Q: How can a small helical binder cover a surface where oily side chains lie among charged ones, without stranding polar groups away from water?

A: That is the problem at this site on coenzyme F420:L-glutamate ligase from Methanosarcinales. Every structure and binding outcome discussed here is computed, not measured.

Q: The target sequence is: MKFEAIAVEKIPLIRKGDDLPYIICERIELQDRDIIVIASTIVAKAEGETFRLEDITPGEEALAIASRTGKDARFIQAVLSRSREVFVEAPFMLVTTLAGHTCVNAGVDESNIEHGFLLYPPKNPDSSASKLGERLESISGKKLSVIITDTNGRAFKIGQTGVAIGIYKIKPIKRWIGEKDLFDKVLEITEEAVADELAGAANLLMGEGAGGIPVAVIRGLDYYCEEEISMSENYRPEDMDVIKKGLRCLQKKN

The starting minibinder, 66 residues with two helices, is: SAVEREIASLLAQIDFNFQMLQRARQESIAAGQRDDRYYEDQAMYYLGRLENLQNRLDAARRRQAQ

Predicted complex (target, then binder):
């Protein structure tokens, strides 16, 4: 059994309004049940999410956080504009985004963008994945899955890996329920983060630096799903997240 | 029981790691943006420990509910 990951080469610098599905389909012949992994940065650029700090006027909350932390109030305002909750204000901002992703600085980034600019992630990565996926299917005539990927640090280990922030026609979690091990013992429920695993595998081809390839295709694995699915299936329910509860308690003890 | 002791131990470790995270946050603020990478690495370390402990707590609670 084998699968392959294929870099989609020669994708140009992406500007606002560029038709990413068309650009991708010009450069690779897609096959049924291909999984298209697309970097958050080119999706965000196509959607016009570039900005400059000079153009931001901080509000009262951003100014208060800046006073407490010494951070640039304009940067804080940019993060707040895409966040529904702030858990940590220093040494970085740990937030849950409007889309439900818990991450550092709401995914605001300055990598691989023109000097003096910053980039928000896509406002609704699942919606972006659906629009991209539907158009990719329309152009190619194939049934396809899409993952929009970003990078994230990991516990106990140096380094970042690709993680999924938006999905189309793929279940992000695989459940191994009631199966038996080699010794005929019933396995506990195991929840495999398939979308993150695929994002991680694709990241090996896509890279982290300026010479990176922003799109990869994973072929030979059948994870296609007809159901309408979102990243909310990967995120812990708010009432079951002990870490968020604990962070809220620490804020109150201030 | 064994599972009850495991849950209690996990909750104690979670509390300890929250205390260490809070310490890293306060030291970062006191440093006034000096050594940002050091404090960011410390905060990520304790958040990572908390994530691992939460997963282990979930597993222990599923066993207890059987």
């Amino acid at each position: 059994m084998k699968f392959e990951a294929i870099a989609v080469e020669k994708i140009p610098l992406i500007r606002k309004g560029d038709d990413l599905p068309y650009i991708i389909c010009e450069r690779i012949e897609l096959q049924d049940r291909d999984i298209i992994v697309i970097a958050s940065t080119i999706v965000a650029k196509a959607e016009g999410e570039t900005f400059r700090l000079e153009d931001i006027t901080p509000g009262e909350e951003a100014l208060a956080i800046a006073s407490r932390t010494g951070k640039d109030a304009r940067f804080i305002q940019a993060v707040l504009s895409r966040s529904r909750e702030v858990f940590v204000e220093a040494p970085f901002m740990l937030v849950t985004t409007l889309a439900g992703h818990t991450c550092v600085n709401a995914g605001v980034d300055e990598s691989n963008i023109e000097h003096g600019f910053l980039l928000y992630p896509p406002k609704n990565p699942d919606s972006s994945a659906s629009k991209l996926g539907e158009r990719l299917e329309s152009i190619s005539g194939k049934k396809l899955s899409v993952i929009i990927t970003d990078t994230n640090g990991r516990a106990f280990k140096i380094g970042q890996t690709g993680v999924a922030i938006g999905i189309y026609k793929i279940k992000p979690i695989k459940r191994w329920i009631g199966e038996k091990d080699l010794f005929d013992k019933v396995l506990e429920i195991t929840e495999e983060a398939v979308a993150d695993e695929l994002a991680g595998a694709a990241n090996l081809l896509m890279g982290e630096g300026a010479g990176g390839i922003p799109v990869a295709v994973i072929r030979g694995l059948d994870y296609y799903c007809e159901e309408e699915i979102s990243m909310s299936e990967n995120y812990r329910p708010e009432d079951m997240d002990v870490i968020k509860k604990g962070l809220r308690c620490l804020q109150k003890k201030n | 029981s064994a599972v009850e002791r495991e849950i209690a131990s996990l909750l104690a470790q979670i509390d300890f790691n929250f205390q260490m995270l809070q310490r890293a946050r306060q030291e970062s603020i006191a440093a006034g943006q000096r050594d940002d990478r050091y404090y960011e690495d410390q905060a990520m370390y304790y958040l990572g420990r908390l994530e691992n402990l939460q997963n282990r707590l979930d597993a222990a609670r599923r066993r207890q509910a059987q």

What happens if the binder changes F to L at position 18 and D to L at position 36?

A: The pair is predicted to boost binding, so this candidate becomes the parent sequence, the basis for further mutations. In the first helix, L18 keeps target G246 and L247 but gives up I243 and L250. In the second, L36 gains a nonpolar contact with target P91. Either could account for the gain.

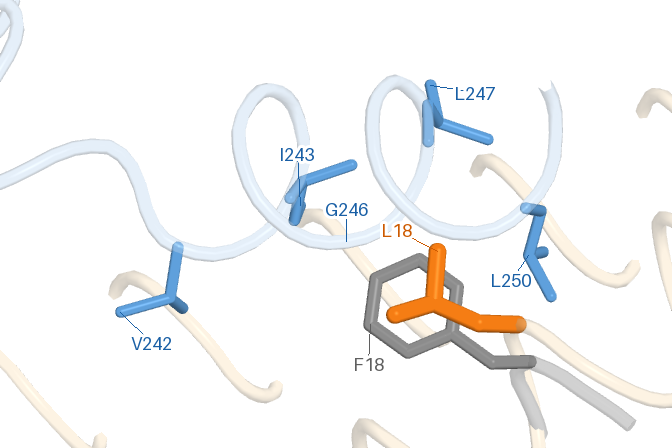
F to L at position 18, with the old side chain gray, the new one orange, and target residues including I243, G246 and L247 blue. Throughout, dashed lines are the polar contacts of just the one model drawn; the text goes by what most predictions agree on, which may be fewer bonds.

Q: What about Y to V at position 39 and Q to W at position 54?

A: Predicted binding is greatly reduced. In the parent sequence, Y39 rests on target P91, and Q54 hydrogen-bonds to target D241 and the V242 backbone. Tryptophan probably cannot reproduce those bonds, though this candidate has no reliable modelled position.

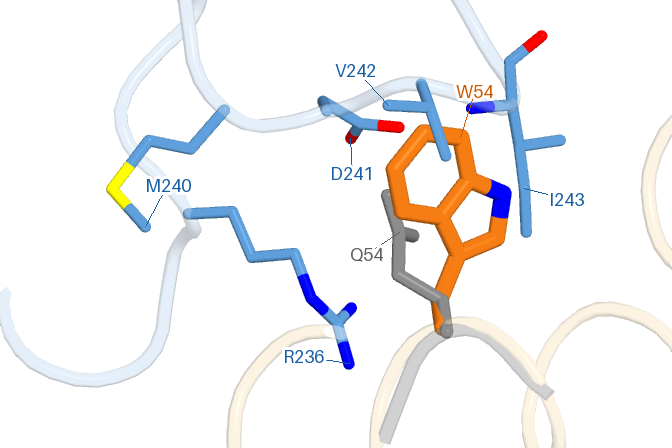
Q to W at position 54, overlaid on the parent sequence's pose near target D241 and V242.

Q: And L to F at position 36 with D to I at position 58?

A: This is expected to hurt badly. The binder's placement is uncertain, so whether F36 keeps target P91 is unknown, but isoleucine cannot replace D58's salt bridge to target R236.

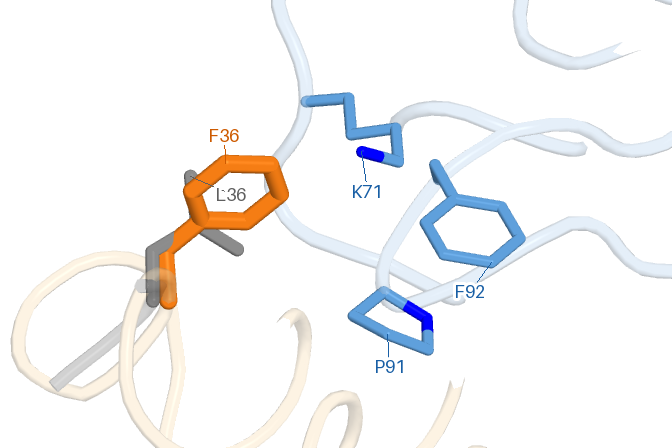
L to F at position 36, overlaid on the parent sequence's pose near target P91 and F92.

Q: How does L to F at position 18 fare with E to F at position 51?

A: The pair is predicted to weaken binding. Rings replace L18, against target G246 and L247, and E51, which grazes target R236 and I243. Crowding is possible, but there is no dependable structure to show it.

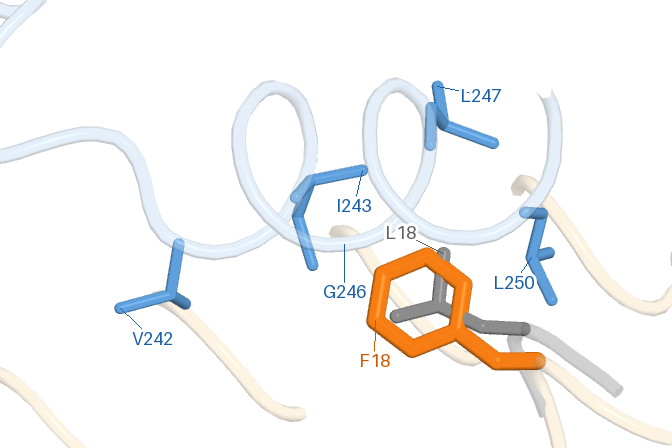
L to F at position 18, near target G246 and L247.

Q: What of Q to L at position 54 and D to V at position 58?

A: They are predicted to diminish binding sharply. No convincing complex emerges, plausibly because these hydrocarbon side chains can neither hydrogen-bond to target D241 and V242 nor pair with R236.

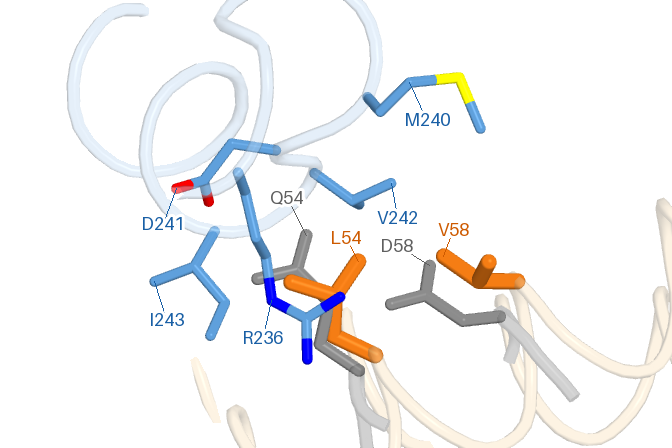
Q to L at position 54 and D to V at position 58, near target R236, D241 and V242.

Q: And A to V at position 24 with L to A at position 50?

A: Predicted binding is greatly improved, making this the parent sequence. V24 reaches target P91, while A50 still touches target I243. Binder L18 and E51 also settle against I243, and L11 against target V242, although binder Y45 and L47 lose target F156 and F92, respectively. A smaller residue 50 may let the helices seat better, but its effect is not isolated.

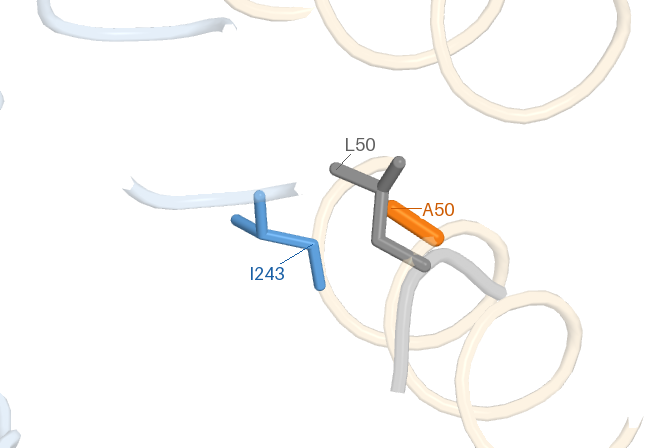
L to A at position 50, beside target I243.

Q: What follows from L to V at position 18 and V to D at position 24?

A: They are expected to hurt severely. The binder cannot be placed with confidence. Valine may fall short of L18's target partners I243, G246 and L247, while aspartate would put charge against nonpolar target P91.

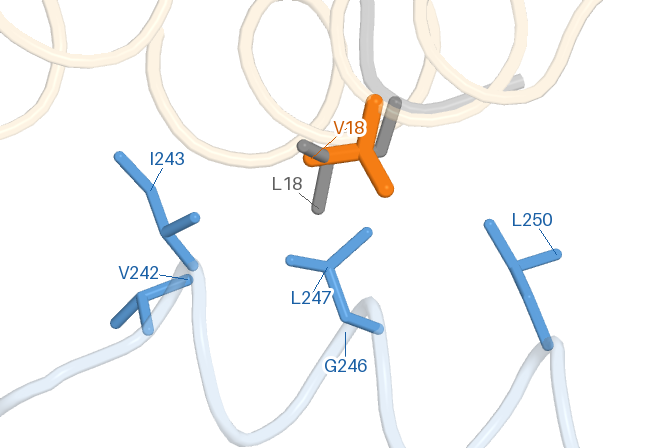
L to V at position 18, overlaid on the parent sequence's pose near target I243, G246 and L247.

Q: How about Q to D at position 22 and E to Y at position 40?

A: This candidate is predicted to strengthen binding and becomes the parent sequence. Residue 22 still only skims target L250 and N254. Y40 keeps target F92, perhaps suiting its ring better than a carboxylate does, while residues 40 and 36 both leave target P91. Binder R25 loses a salt bridge to target E89 but also escapes the like charge of target R68.

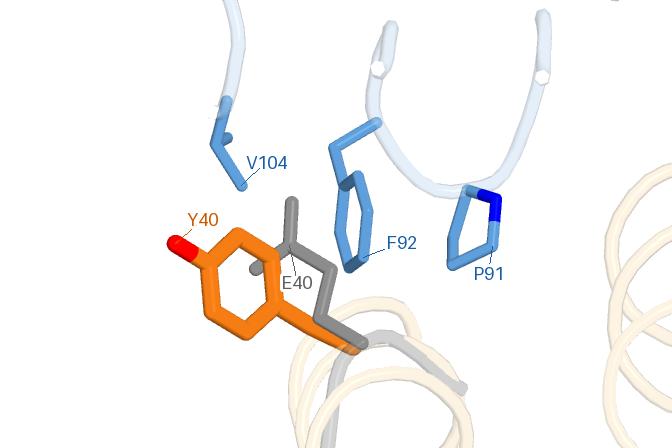
E to Y at position 40, near target P91 and F92.

Q: And Q to G at position 54 with R to H at position 63?

A: Predicted binding is reduced. Glycine forfeits the hydrogen bonds to target D241 and V242, H63 loses the salt bridge to target E188, and packing around target V242 and I243 thins.

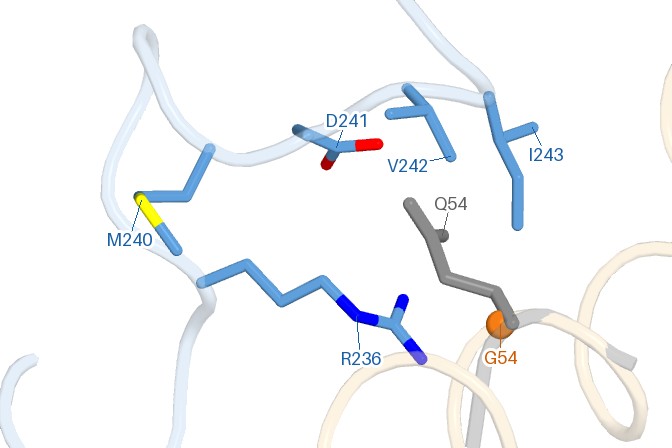
Q to G at position 54, near target D241, V242 and I243.

Q: What do Y to I at position 40 and N to M at position 52 do?

A: Predicted binding is essentially unchanged, so the parent sequence stays. I40 touches target P91 as well as F92, and M52 adds target A155 to F156, but the extra contact brings no evident benefit.

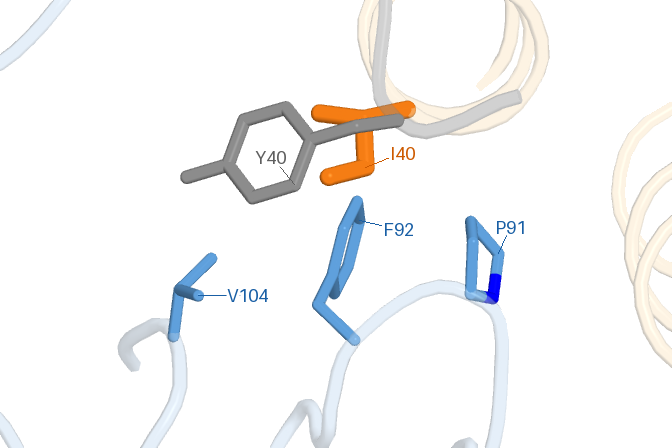
Y to I at position 40, near target P91 and F92.

Q: What about L to Y at position 21 and L to V at position 47?

A: They are predicted to weaken binding greatly. Valine may not reach L47's target partners F92 and L94, and tyrosine may not fit where L21 brushes target V88 and L247. Without a trustworthy complex, both ideas remain tentative.

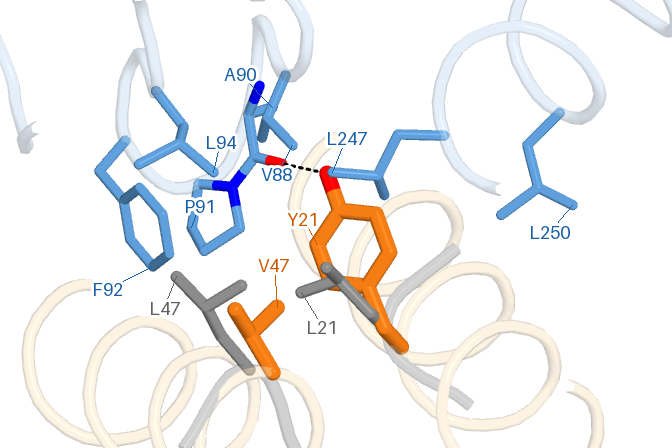
L to Y at position 21 and L to V at position 47, near target V88, F92, L94 and L247.

Q: And D to S at position 22 with R to W at position 25?

A: This is expected to hurt. Residue 22 stays peripheral, while W25 spreads beyond target A90 onto F87, V88, E89 and Q251. The contacts do not explain the decline.

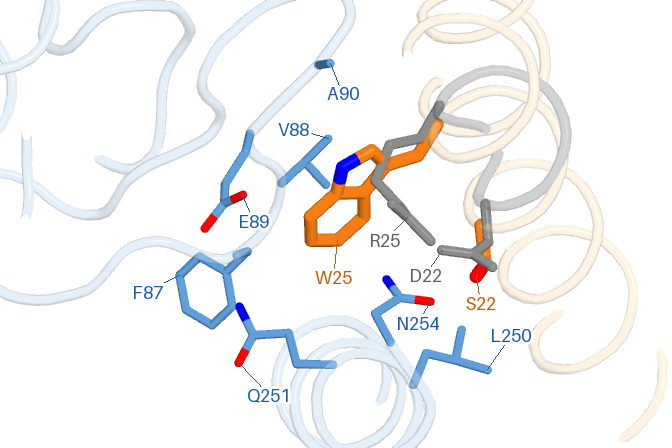
R to W at position 25 and D to S at position 22, near target V88, A90 and L250.

Q: How does Y to E at position 40 fare with A to I at position 50?

A: The pair is predicted to diminish binding. E40 regains target P91 and I50 keeps target I243, but binder L18 and E51 lose I243. This fits the idea that bulk at position 50 holds its neighbours away, though the glutamate may also contribute.

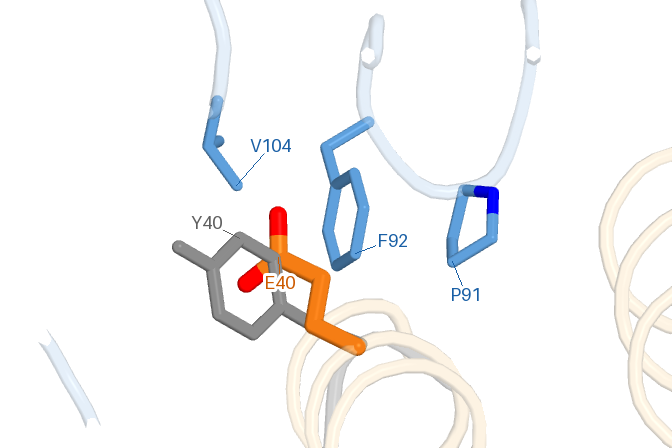
Y to E at position 40, near target P91 and F92.

Q: What of I to F at position 29 and Q to K at position 66?

A: Predicted binding is sharply reduced. F29 adds target R68 to T69 and A90, but binder R25 and S28 lose target A90 and P91. Terminal K66 loses a faint contact with target I189. The ring may displace the end of the first helix.

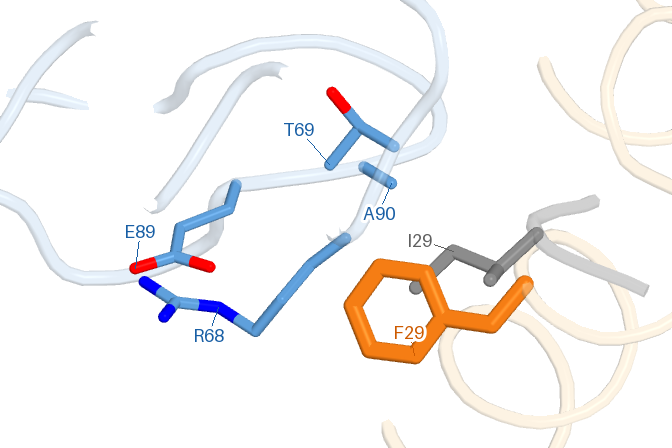
I to F at position 29, near target R68, T69 and A90.

Q: And L to V at position 21 with Q to T at position 54?

A: They are predicted to weaken binding. Residue 21 remains marginal. The shorter T54 touches target V242 but loses both hydrogen bonds, and binder R63 loses its salt bridge to target E188, so polarity without reach seems insufficient.

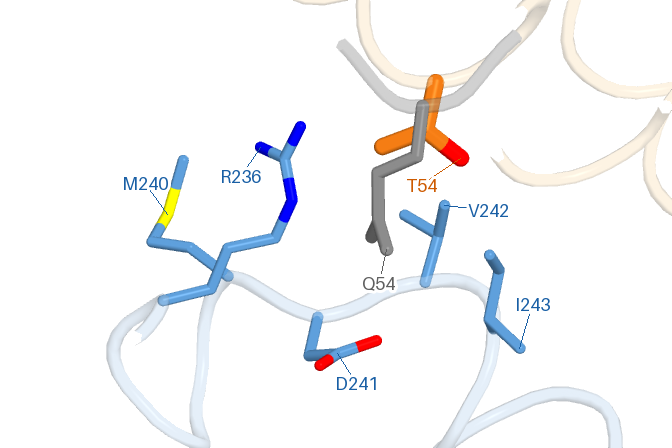
Q to T at position 54, near target D241 and V242.

Q: What about N to W at position 55 and D to E at position 58?

A: Predicted binding is about the same, and the parent sequence stays. W55 loses a hydrogen bond to target R236, while E58 preserves the salt bridge to it, suggesting that the charge matters more.

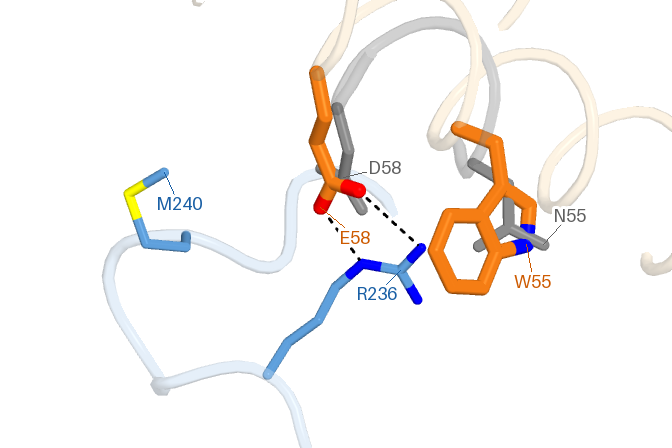
D to E at position 58 and N to W at position 55, near target R236 and M240.

Q: Which candidate is best overall?

A: The one carrying L18, D22, V24, L36, Y40 and A50, whose predicted binding is greatly improved over the start: SAVEREIASLLAQIDFNLQMLDRVRQESIAAGQRDLRYYYDQAMYYLGRAENLQNRLDAARRRQAQ

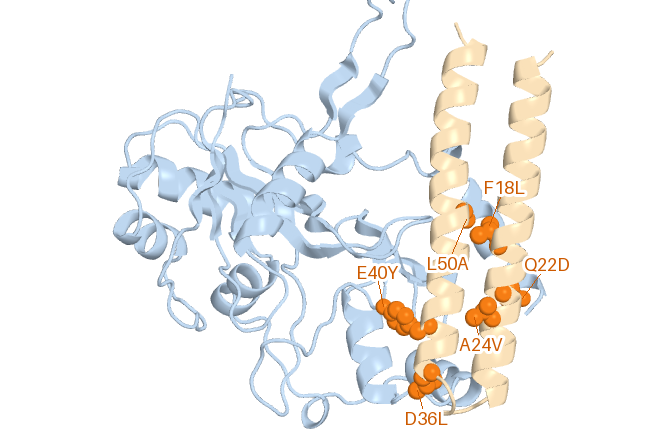
The final complex, with the target pale blue, the binder pale orange, and side chains that differ from the start as orange spheres.

Q: What does this target want from a binder?

A: Mutations come in pairs, so single-position preferences are inferences. The predictions favor leucine at 18 and a small residue at 50 against the target helix bearing I243. Around target P91, F92 and L94, they favor binder V24, Y39 and L47, with tyrosine or isoleucine at 40. The preferred polar anchors are glutamine at 54 for target D241 and V242, an acid at 58 for target R236, and possibly arginine at 63 for target E188. The predictions discourage making those anchors oily, burying charge at 24, or placing aromatic rings at 18, 21, 25 or 29, even where a ring touches more of the target.